# Nanobody substitutions against a phage baseplate plug family protein

The target was a phage baseplate plug family protein from Telmatospirillum sp. J64-1.

Target sequence: MSFYDIPLSGLPESFTIRLGGQDYRLTLRWCDAPEGGWLLDLAEAEGATLAAGLPLLPGVDLLAGHAHLGVGGKLWCHSPGGLPPGPGDLGTSAQLIFETDDEEDMP

Starting nanobody, numbered sequentially: QVQLVESGGGLVQAGGSLRLSCAASGSLSDVILMGWYRQAPGKQRELVAAISGDGYTYYADSVKGRFTISRDNAKNTVYLQMNSLKPGDTAVYYCNLEEREDYGRSPYWGQGTQVTVSS

A model of the two together, with the target as the first chain:
């Protein structure tokens, strides 16, 4: 297994990225509610939503409840002190990381 | 390859306005950010404003409320409207574009355009 840093702008954004041999669309949004924070949406490259509103929580596989999607890896949020990333933290102090499932060295 | 061409700099009186333009030529597929940096003599280059591919913006505290970044996707052009200019805004302004690779990024820079604000 290998670990890959996902390049992030640090702003809300949507982009296509290869995860586990297939292309997906990731959307990063900031929810400005009192219980809010950074949220991740996962979709097919063609636009069909697969999972939405996944909170960026450090220390857990963000895809843990979605193994049926067959993404072929795990998504981690790394953030200082194990705290959810703040509005300015993505792409600087906090990172989104893809871990591949097996002997494949490519994401 | 992407080339960035800046225009719109010049000499202006304090309190005046300028609009910088940066036209990107070449094929743009996966833009992380477009933005403007500036560098005054004897100082480090600093980020002034940035805009994401989806249109979200960032501004340095020193320019908030005075500068506006915008993008015309049809022309692959980013603009910096600079209002209420102060002598402290005097610098060379550089356009920057960061293109997304799979798990990396490729930066591109313009040649720079001089902005001089006289008192």
């Amino acid at each position: 297994m290998s670990f890959y840093d996902i390049p992030l702008s640090g702003l809300p954004e949507s982009f296509t990225i290869r995860l586990g041999g297939q292309d997906y669309r990731l959307t990063l949004r900031w929810c400005d509610a009192p219980e809010g924070g950074w949220l991740l949406d996962l979709a097919e490259a063609e636009g069909a939503t697969l999972a939405a509103g996944l909170p960026l929580l450090p220390g857990v596989d963000l895809l843990a409840g979605h193994a049926h999607l067959g993404v072929g890896g795990k998504l981690w949020c790394h953030s200082p002190g194990g705290l959810p990333p703040g509005p300015g933290d993505l792409g600087t102090s906090a990172q989104l990381i893809f871990e591949t499932d097996d002997e494949e060295d490519m994401p | 390859q992407v080339q960035l061409v800046e225009s719109g700099g010049g000499l202006v009186q304090a309190g005046g306005s300028l609009r910088l333009s940066c036209a990107a030529s070449g094929s743009l597929s996966d833009v992380i950010l477009m933005g403007w940096y500036r560098q005054a003599p004897g100082k480090q280059r600093e980020l002034v404003a940035a805009i994401s591919g989806d249109g979200y913006t960032y501004y340095a505290d020193s320019v908030k409320g005075r500068f506006t970044i915008s993008r015309d996707n049809a022309k692959n052009t980013v603009y910096l409207q600079m209002n209420s200019l102060k002598p402290g805004d005097t610098a060379v302004y550089y356009c920057n574009l960061e293109e997304r690779e799979d798990y990396g990024r490729s930066p591109y820079w313009g040649q720079g355009t001089q902005v001089t604000v006289s008192s």

All structures and binding effects described here were computed, and none were measured.

## Trial 1: D54→H, Y56→F, G104→L

Under D54→H, Y56→F and G104→L, predicted affinity went up. In CDR2, H54 kept the hydrogen bond to the target's S14 backbone and leaned on S14 instead of E13. Removing an acid from beside that glutamate may have eased repulsion. F56 covered target L11 and P12 as tyrosine had, and L104 in CDR3, like glycine, only grazed target P7.

The binder's D102 also gained a hydrogen bond to the target's R18 backbone, and its Y103 reached target F98. No single substitution could be credited, and all three were carried forward.

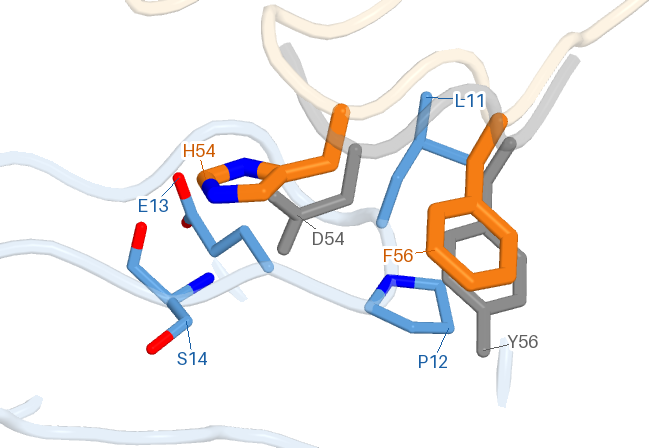
D54→H and Y56→F beside target L11, P12, E13 and S14, with old side chains gray, new ones orange and target residues blue. In every panel, a dashed line is a polar contact in that particular model; the description keeps to bonds found in a majority of the models.

## Trial 2: F56→N, R105→F

The modelled effect of F56→N with R105→F was strongly unfavorable, and no reliable complex emerged. Asparagine offered little nonpolar surface for target L11 and P12. In CDR3, R105 had lain against target P7 and hydrogen-bonded to the L8 backbone, a bond that a phenylalanine side chain cannot make. Either loss could have mattered, and the pair was dropped.

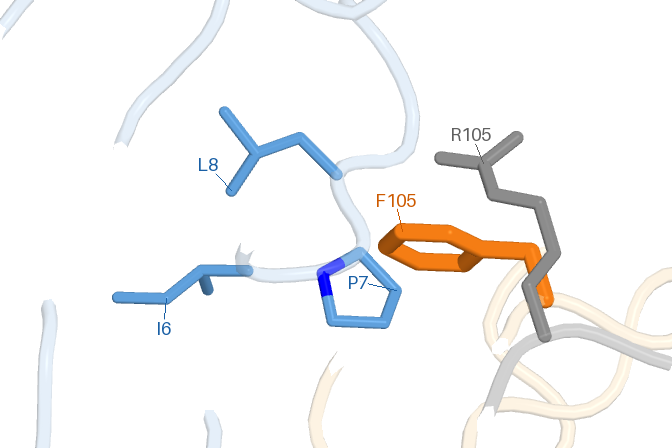
R105→F near target I6, P7 and L8, with the variant laid onto the earlier design's pose.

## Trial 3: D30→Y, L33→E

With D30→Y and L33→E in place, the target was predicted to be engaged far worse than by the best design so far. The binding mode became uncertain, and neither was kept. These CDR1 positions had made only glancing contacts, D30 with target F15 and L33 with target S9 and L11. Such contacts explained little, though a charge beside L11 or extra bulk beside F15 may have been costly.

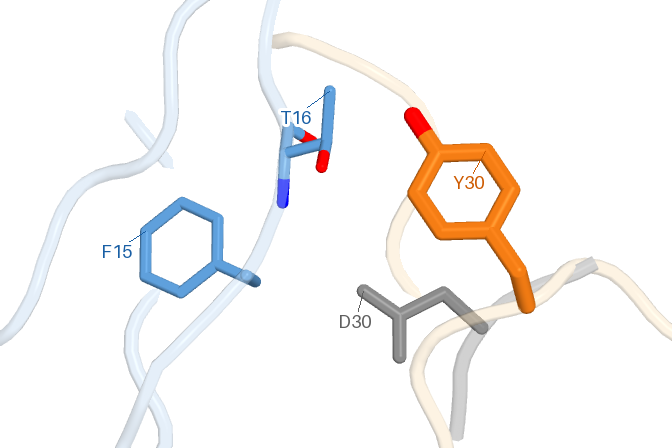
D30→Y near target F15 and T16, superimposed on the earlier design's pose.

## Trial 4: I32→V, F56→L, Y103→H

For I32→V, F56→L and Y103→H, computed affinity fell far below that of the best design so far, with no dependable placement on the target. All three shrank a contacting side chain. I32 in CDR1 had rested on target S9, and F56 on L11 and P12. Y103 in CDR3 had spanned target Y4, D5, I6, I17, F98 and P107 while hydrogen-bonding to the R18 backbone. Lost packing was a plausible cause, and the set was discarded.

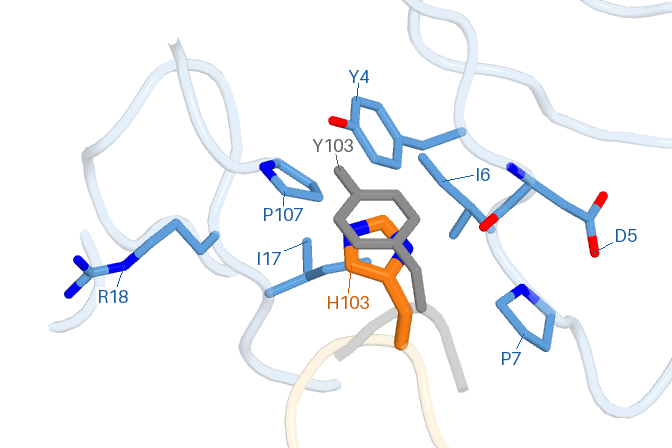
Y103→H among target Y4, D5, I6, P7, I17, R18 and P107.

## Trial 5: M34→R

M34→R greatly weakened predicted binding and was rejected. M34 in CDR1 had no consistent contact with the target, so contacts could not explain why the complex became uncertain. This position usually points into a nanobody's core, where a charge could disturb the support for the loops.

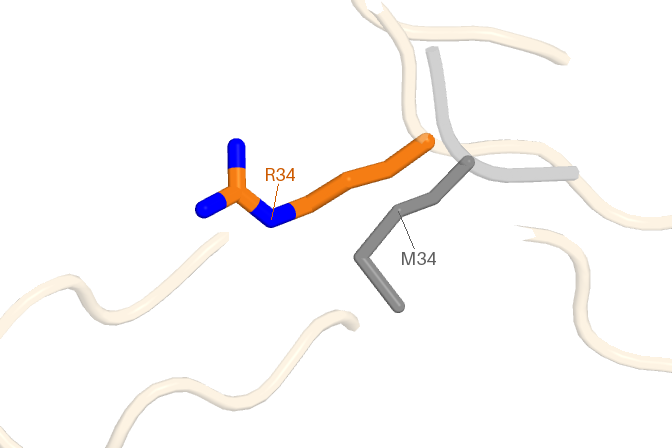
M34→R, with no target residue close enough to be drawn.

## Trial 6: L33→I, R105→S

Under L33→I and R105→S, predicted affinity dropped sharply. I33 brushed target S9 and L11 just as leucine had. S105 still touched target P7 but lost the hydrogen bond to the L8 backbone, probably because serine was too short. Other contacts went too: binder F56 with target L11, D102 with R18, and Y103 with D5. This suggested a loosening across the interface, and neither substitution was retained.

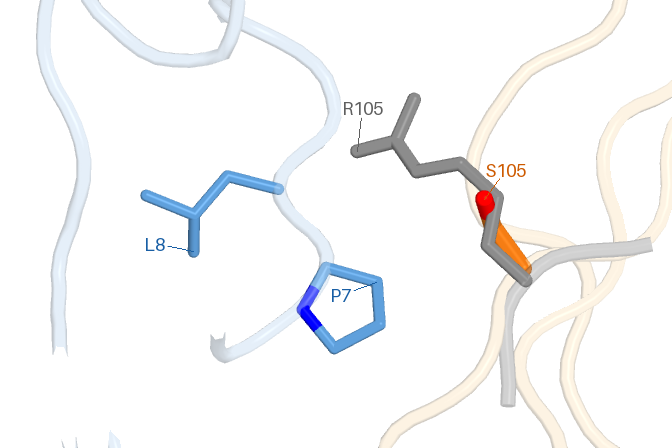
R105→S beside target P7 and L8.

## Trial 7: S52→Y, F56→S, R100→G

S52→Y, F56→S and R100→G together were highly unfavorable in the prediction, which gave no trustworthy complex. R100 in CDR3 had formed a salt bridge with target E13, hydrogen-bonded to the P7 backbone and pressed against P7 and F15. Glycine had no side chain for those jobs. In CDR2, S56 removed the ring over target L11 and P12, while Y52 put a large ring where a small serine had met L11. Any of these could have been damaging, and none was kept.

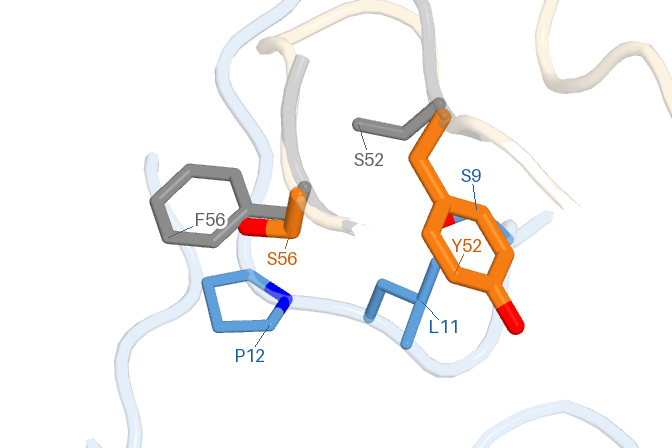
S52→Y and F56→S near target S9, L11 and P12, overlaid on the earlier design's pose.

## Trial 8: S52→D, Y103→R

With S52→D and Y103→R, modelled engagement was much poorer than for the best design so far, and the nanobody could not be placed with confidence. Both introduced charge at largely nonpolar contacts: position 52 next to target L11, and position 103 among target Y4, I6, I17 and F98. The cost of stripping water from those charges may have contributed. The pair was set aside.

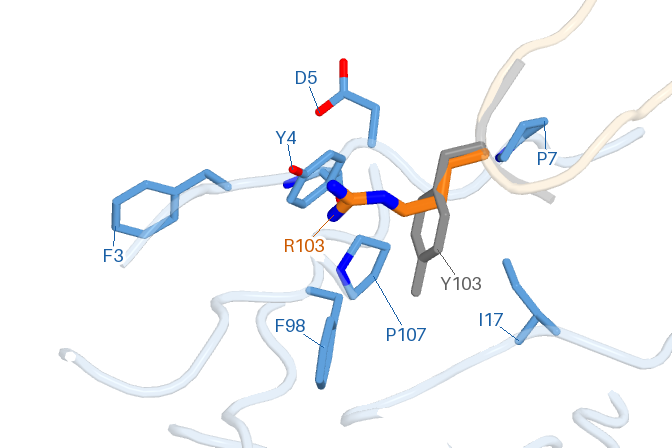
Y103→R near target F3, Y4, D5, P7, I17, F98 and P107, shown on the earlier design's pose.

## Trial 9: Y103→W

Y103→W left predicted affinity greatly diminished, with no credible binding mode, and was not adopted. As a lone substitution, it showed that aromatic character at 103 was not enough. The larger indole may not have fitted among target Y4, I6, I17 and F98, and it could not present a hydrogen-bonding group in the same place as tyrosine's hydroxyl.

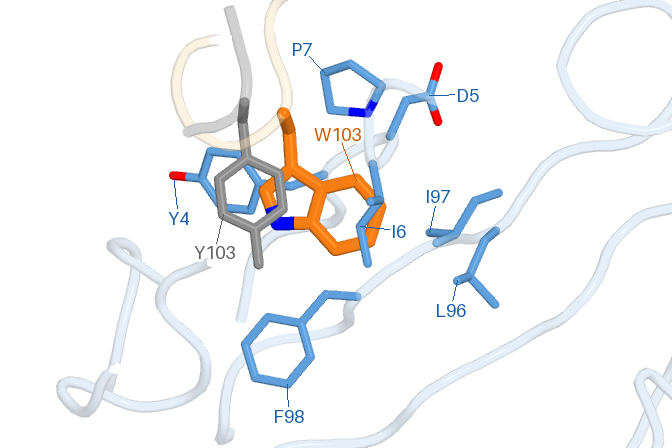
Y103→W near target Y4, D5, I6, P7, L96, I97 and F98, laid onto the earlier design's pose.

## Trial 10: H54→E, F56→Y, Y103→R

H54→E, F56→Y and Y103→R severely weakened computed binding and left the complex unresolved. Y56 merely restored the starting residue, which had covered target L11 and P12, so it was the least likely cause. E54 brought an acid back near target E13, and R103 again replaced the ring with the broadest contacts. The best design so far stayed unchanged.

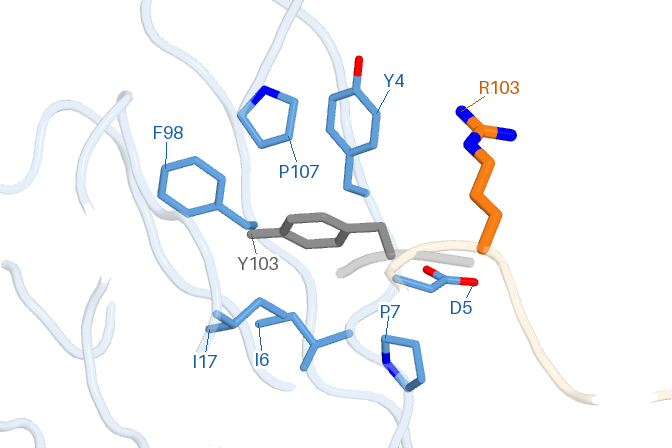
Y103→R near target Y4, D5, I6, P7, I17, F98 and P107, superimposed on the earlier design's pose.

## Trial 11: L33→I, H54→S, Y103→F

Under L33→I, H54→S and Y103→F, predicted affinity held about steady. I33 kept the light contacts with target S9 and L11, which pointed toward R105→S as the problem in trial 6. S54 preserved the bond to the target's S14 backbone and touched E13.

F103 lost the R18 backbone bond and the contacts with target D5 and P107, but kept Y4, I6, I17 and F98 and added L19. Binder Y58 settled against target L11, while D102 lost its own bond to R18. A six-membered ring without the hydroxyl thus seemed sufficient in this combination. With no gain, the set was not carried forward.

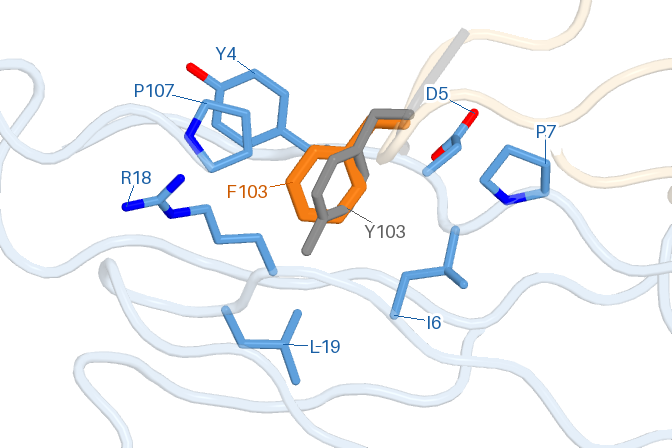
Y103→F among target Y4, D5, I6, P7, R18, L19 and P107.

## Trial 12: R105→K

R105→K had essentially no effect on modelled binding. Lysine kept both the packing on target P7 and the hydrogen bond to the L8 backbone, suggesting that a long, positively charged donor was enough here. The bond from binder D102 to target R18 disappeared again without evident cost. The best design so far kept arginine.

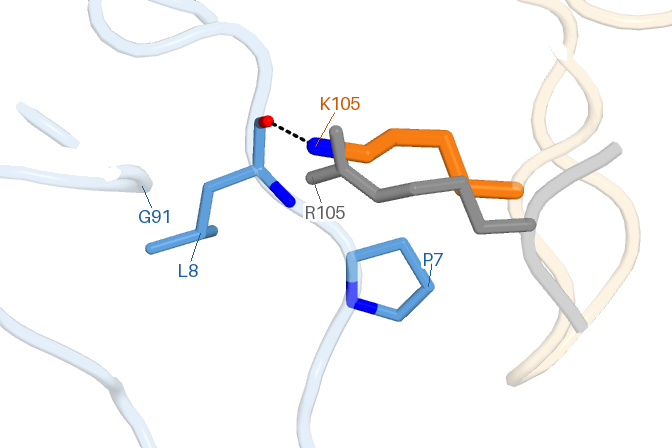
R105→K near target P7, L8 and G91.

## Trial 13: Y58→W, Y103→V, L104→I

With Y58→W, Y103→V and L104→I in place, the target was predicted to be engaged worse than by the best design so far. W58 in CDR2 and I104 in CDR3 only skimmed target L11 and P7, respectively, like their predecessors. V103 retained just target Y4 from tyrosine's broad footprint and lost the R18 bond, making it the likeliest cause. The three were dropped.

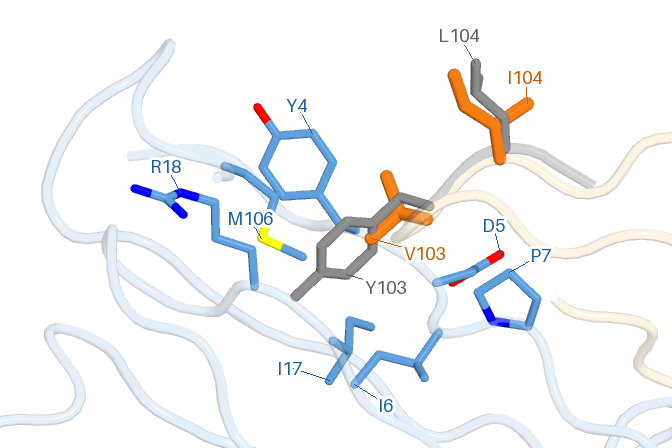
Y103→V and L104→I near target Y4, D5, I6, P7, I17, R18 and M106.

## Trial 14: Y58→R

With Y58→R, computed affinity improved over the best design so far. Tyrosine had made only slight contact with target L11. Arginine lay against that leucine and added a hydrogen bond to the target's G10 backbone. Its long, flexible side chain probably allowed it to supply both nonpolar surface and a donor for an exposed loop carbonyl. This substitution acted alone and was carried forward.

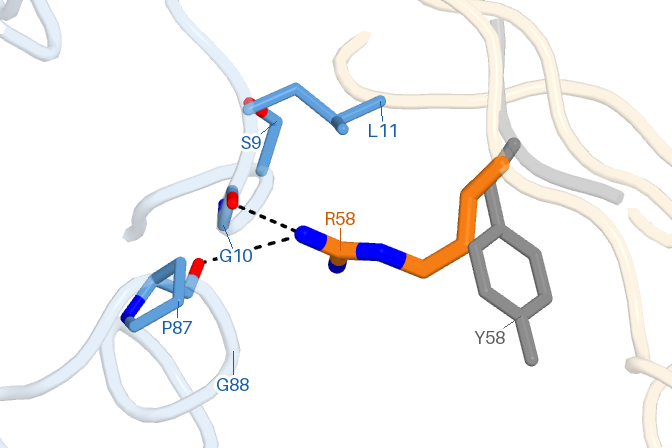
Y58→R near target S9, G10, L11, P87 and G88.

## Trial 15: S52→N, D102→E

S52→N with D102→E greatly improved predicted binding. By this stage, S52 only grazed target L11 and P12. N52 packed against L11 and hydrogen-bonded to both target S9 and the P12 backbone, as suits an amide that can donate and accept.

E102 in CDR3 gave up the R18 backbone bond and sat near the like charge of target D23. The contacts therefore pointed to N52 as the source of the gain, though neither substitution was tested alone. Both were kept.

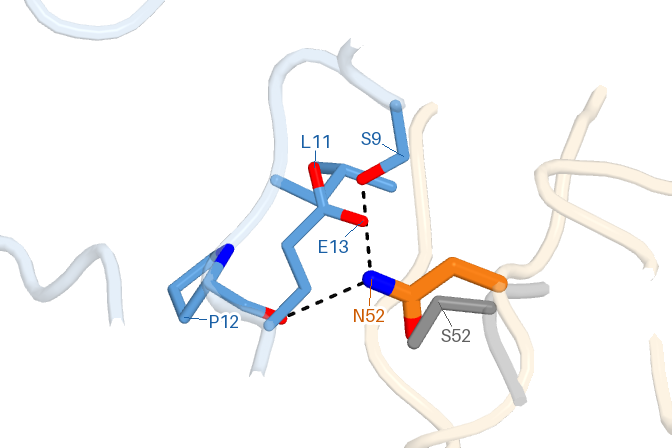
S52→N beside target S9, L11, P12 and E13.

## Trial 16: D30→N

Under D30→N, predicted affinity stayed about level. Asparagine brushed target F15, as aspartate had, and also T16. The negative charge at this peripheral CDR1 position appeared to matter little, and D30 remained.

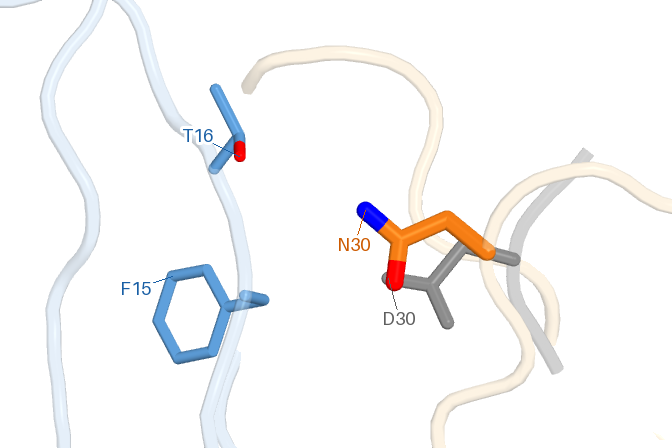
D30→N near target F15 and T16.

## Trial 17: D30→E, I32→Y, R105→E

D30→E, I32→Y and R105→E were strongly unfavorable in the model, yielding no reliable complex. E30 lengthened a side chain that had hardly met target F15, and Y32 may have crowded target S9. E105 replaced a donor to the target's L8 backbone with an acid, which would be expected to repel a carbonyl oxygen. Their effects could not be separated, and none was kept.

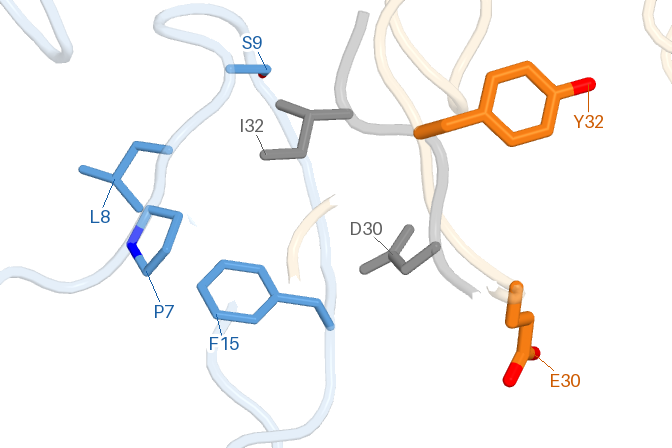
I32→Y and D30→E near target P7, L8, S9 and F15, overlaid on the earlier design's pose.

## The best design and what this target wants

The best design overall came from trial 15. It carried S52→N, D54→H, Y56→F, Y58→R, D102→E and G104→L, and was predicted to bind far better than the starting nanobody, with a confidently modelled interface.

Final sequence: QVQLVESGGGLVQAGGSLRLSCAASGSLSDVILMGWYRQAPGKQRELVAAINGHGFTRYADSVKGRFTISRDNAKNTVYLQMNSLKPGDTAVYYCNLEEREEYLRSPYWGQGTQVTVSS

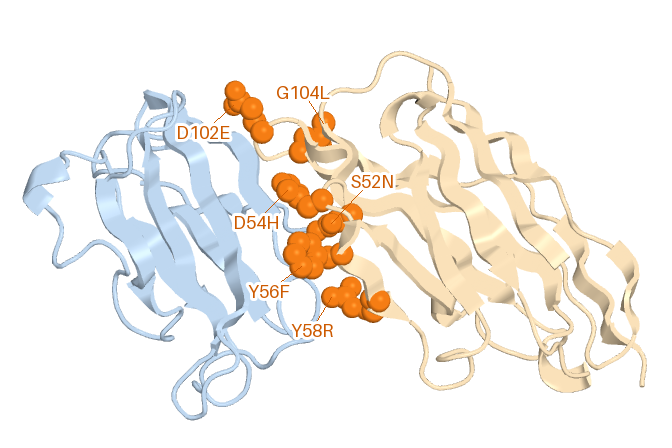
The whole final complex, with the target pale blue, the binder pale orange and side chains that differ from the start as orange spheres.

The predictions favored a binder that gripped the target's P7–S14 stretch through backbone hydrogen bonds and nonpolar packing. In CDR2, that meant an amide at 52 for target S9 and P12, an aromatic ring at 56 over L11 and P12, and arginine at 58 for G10 and L11. Histidine or serine at 54 maintained the bond to target S14. In CDR1, aliphatic residues at 32 and 33 rested against target S9.

In CDR3, the favored designs kept R100 paired with target E13 and bonded to P7, plus arginine or lysine at 105 for the L8 backbone. Position 103 suited tyrosine or phenylalanine against target Y4, I6, I17 and F98. The bond from binder 102 to target R18 looked dispensable.

The clearest things to avoid were tryptophan at 103 and arginine at 34, each strongly unfavorable alone in the predictions. Evidence from combined substitutions was less direct, but it argued against small or charged residues at 103, losing the ring at 56, removing R100, and anything but a long, basic side chain at 105.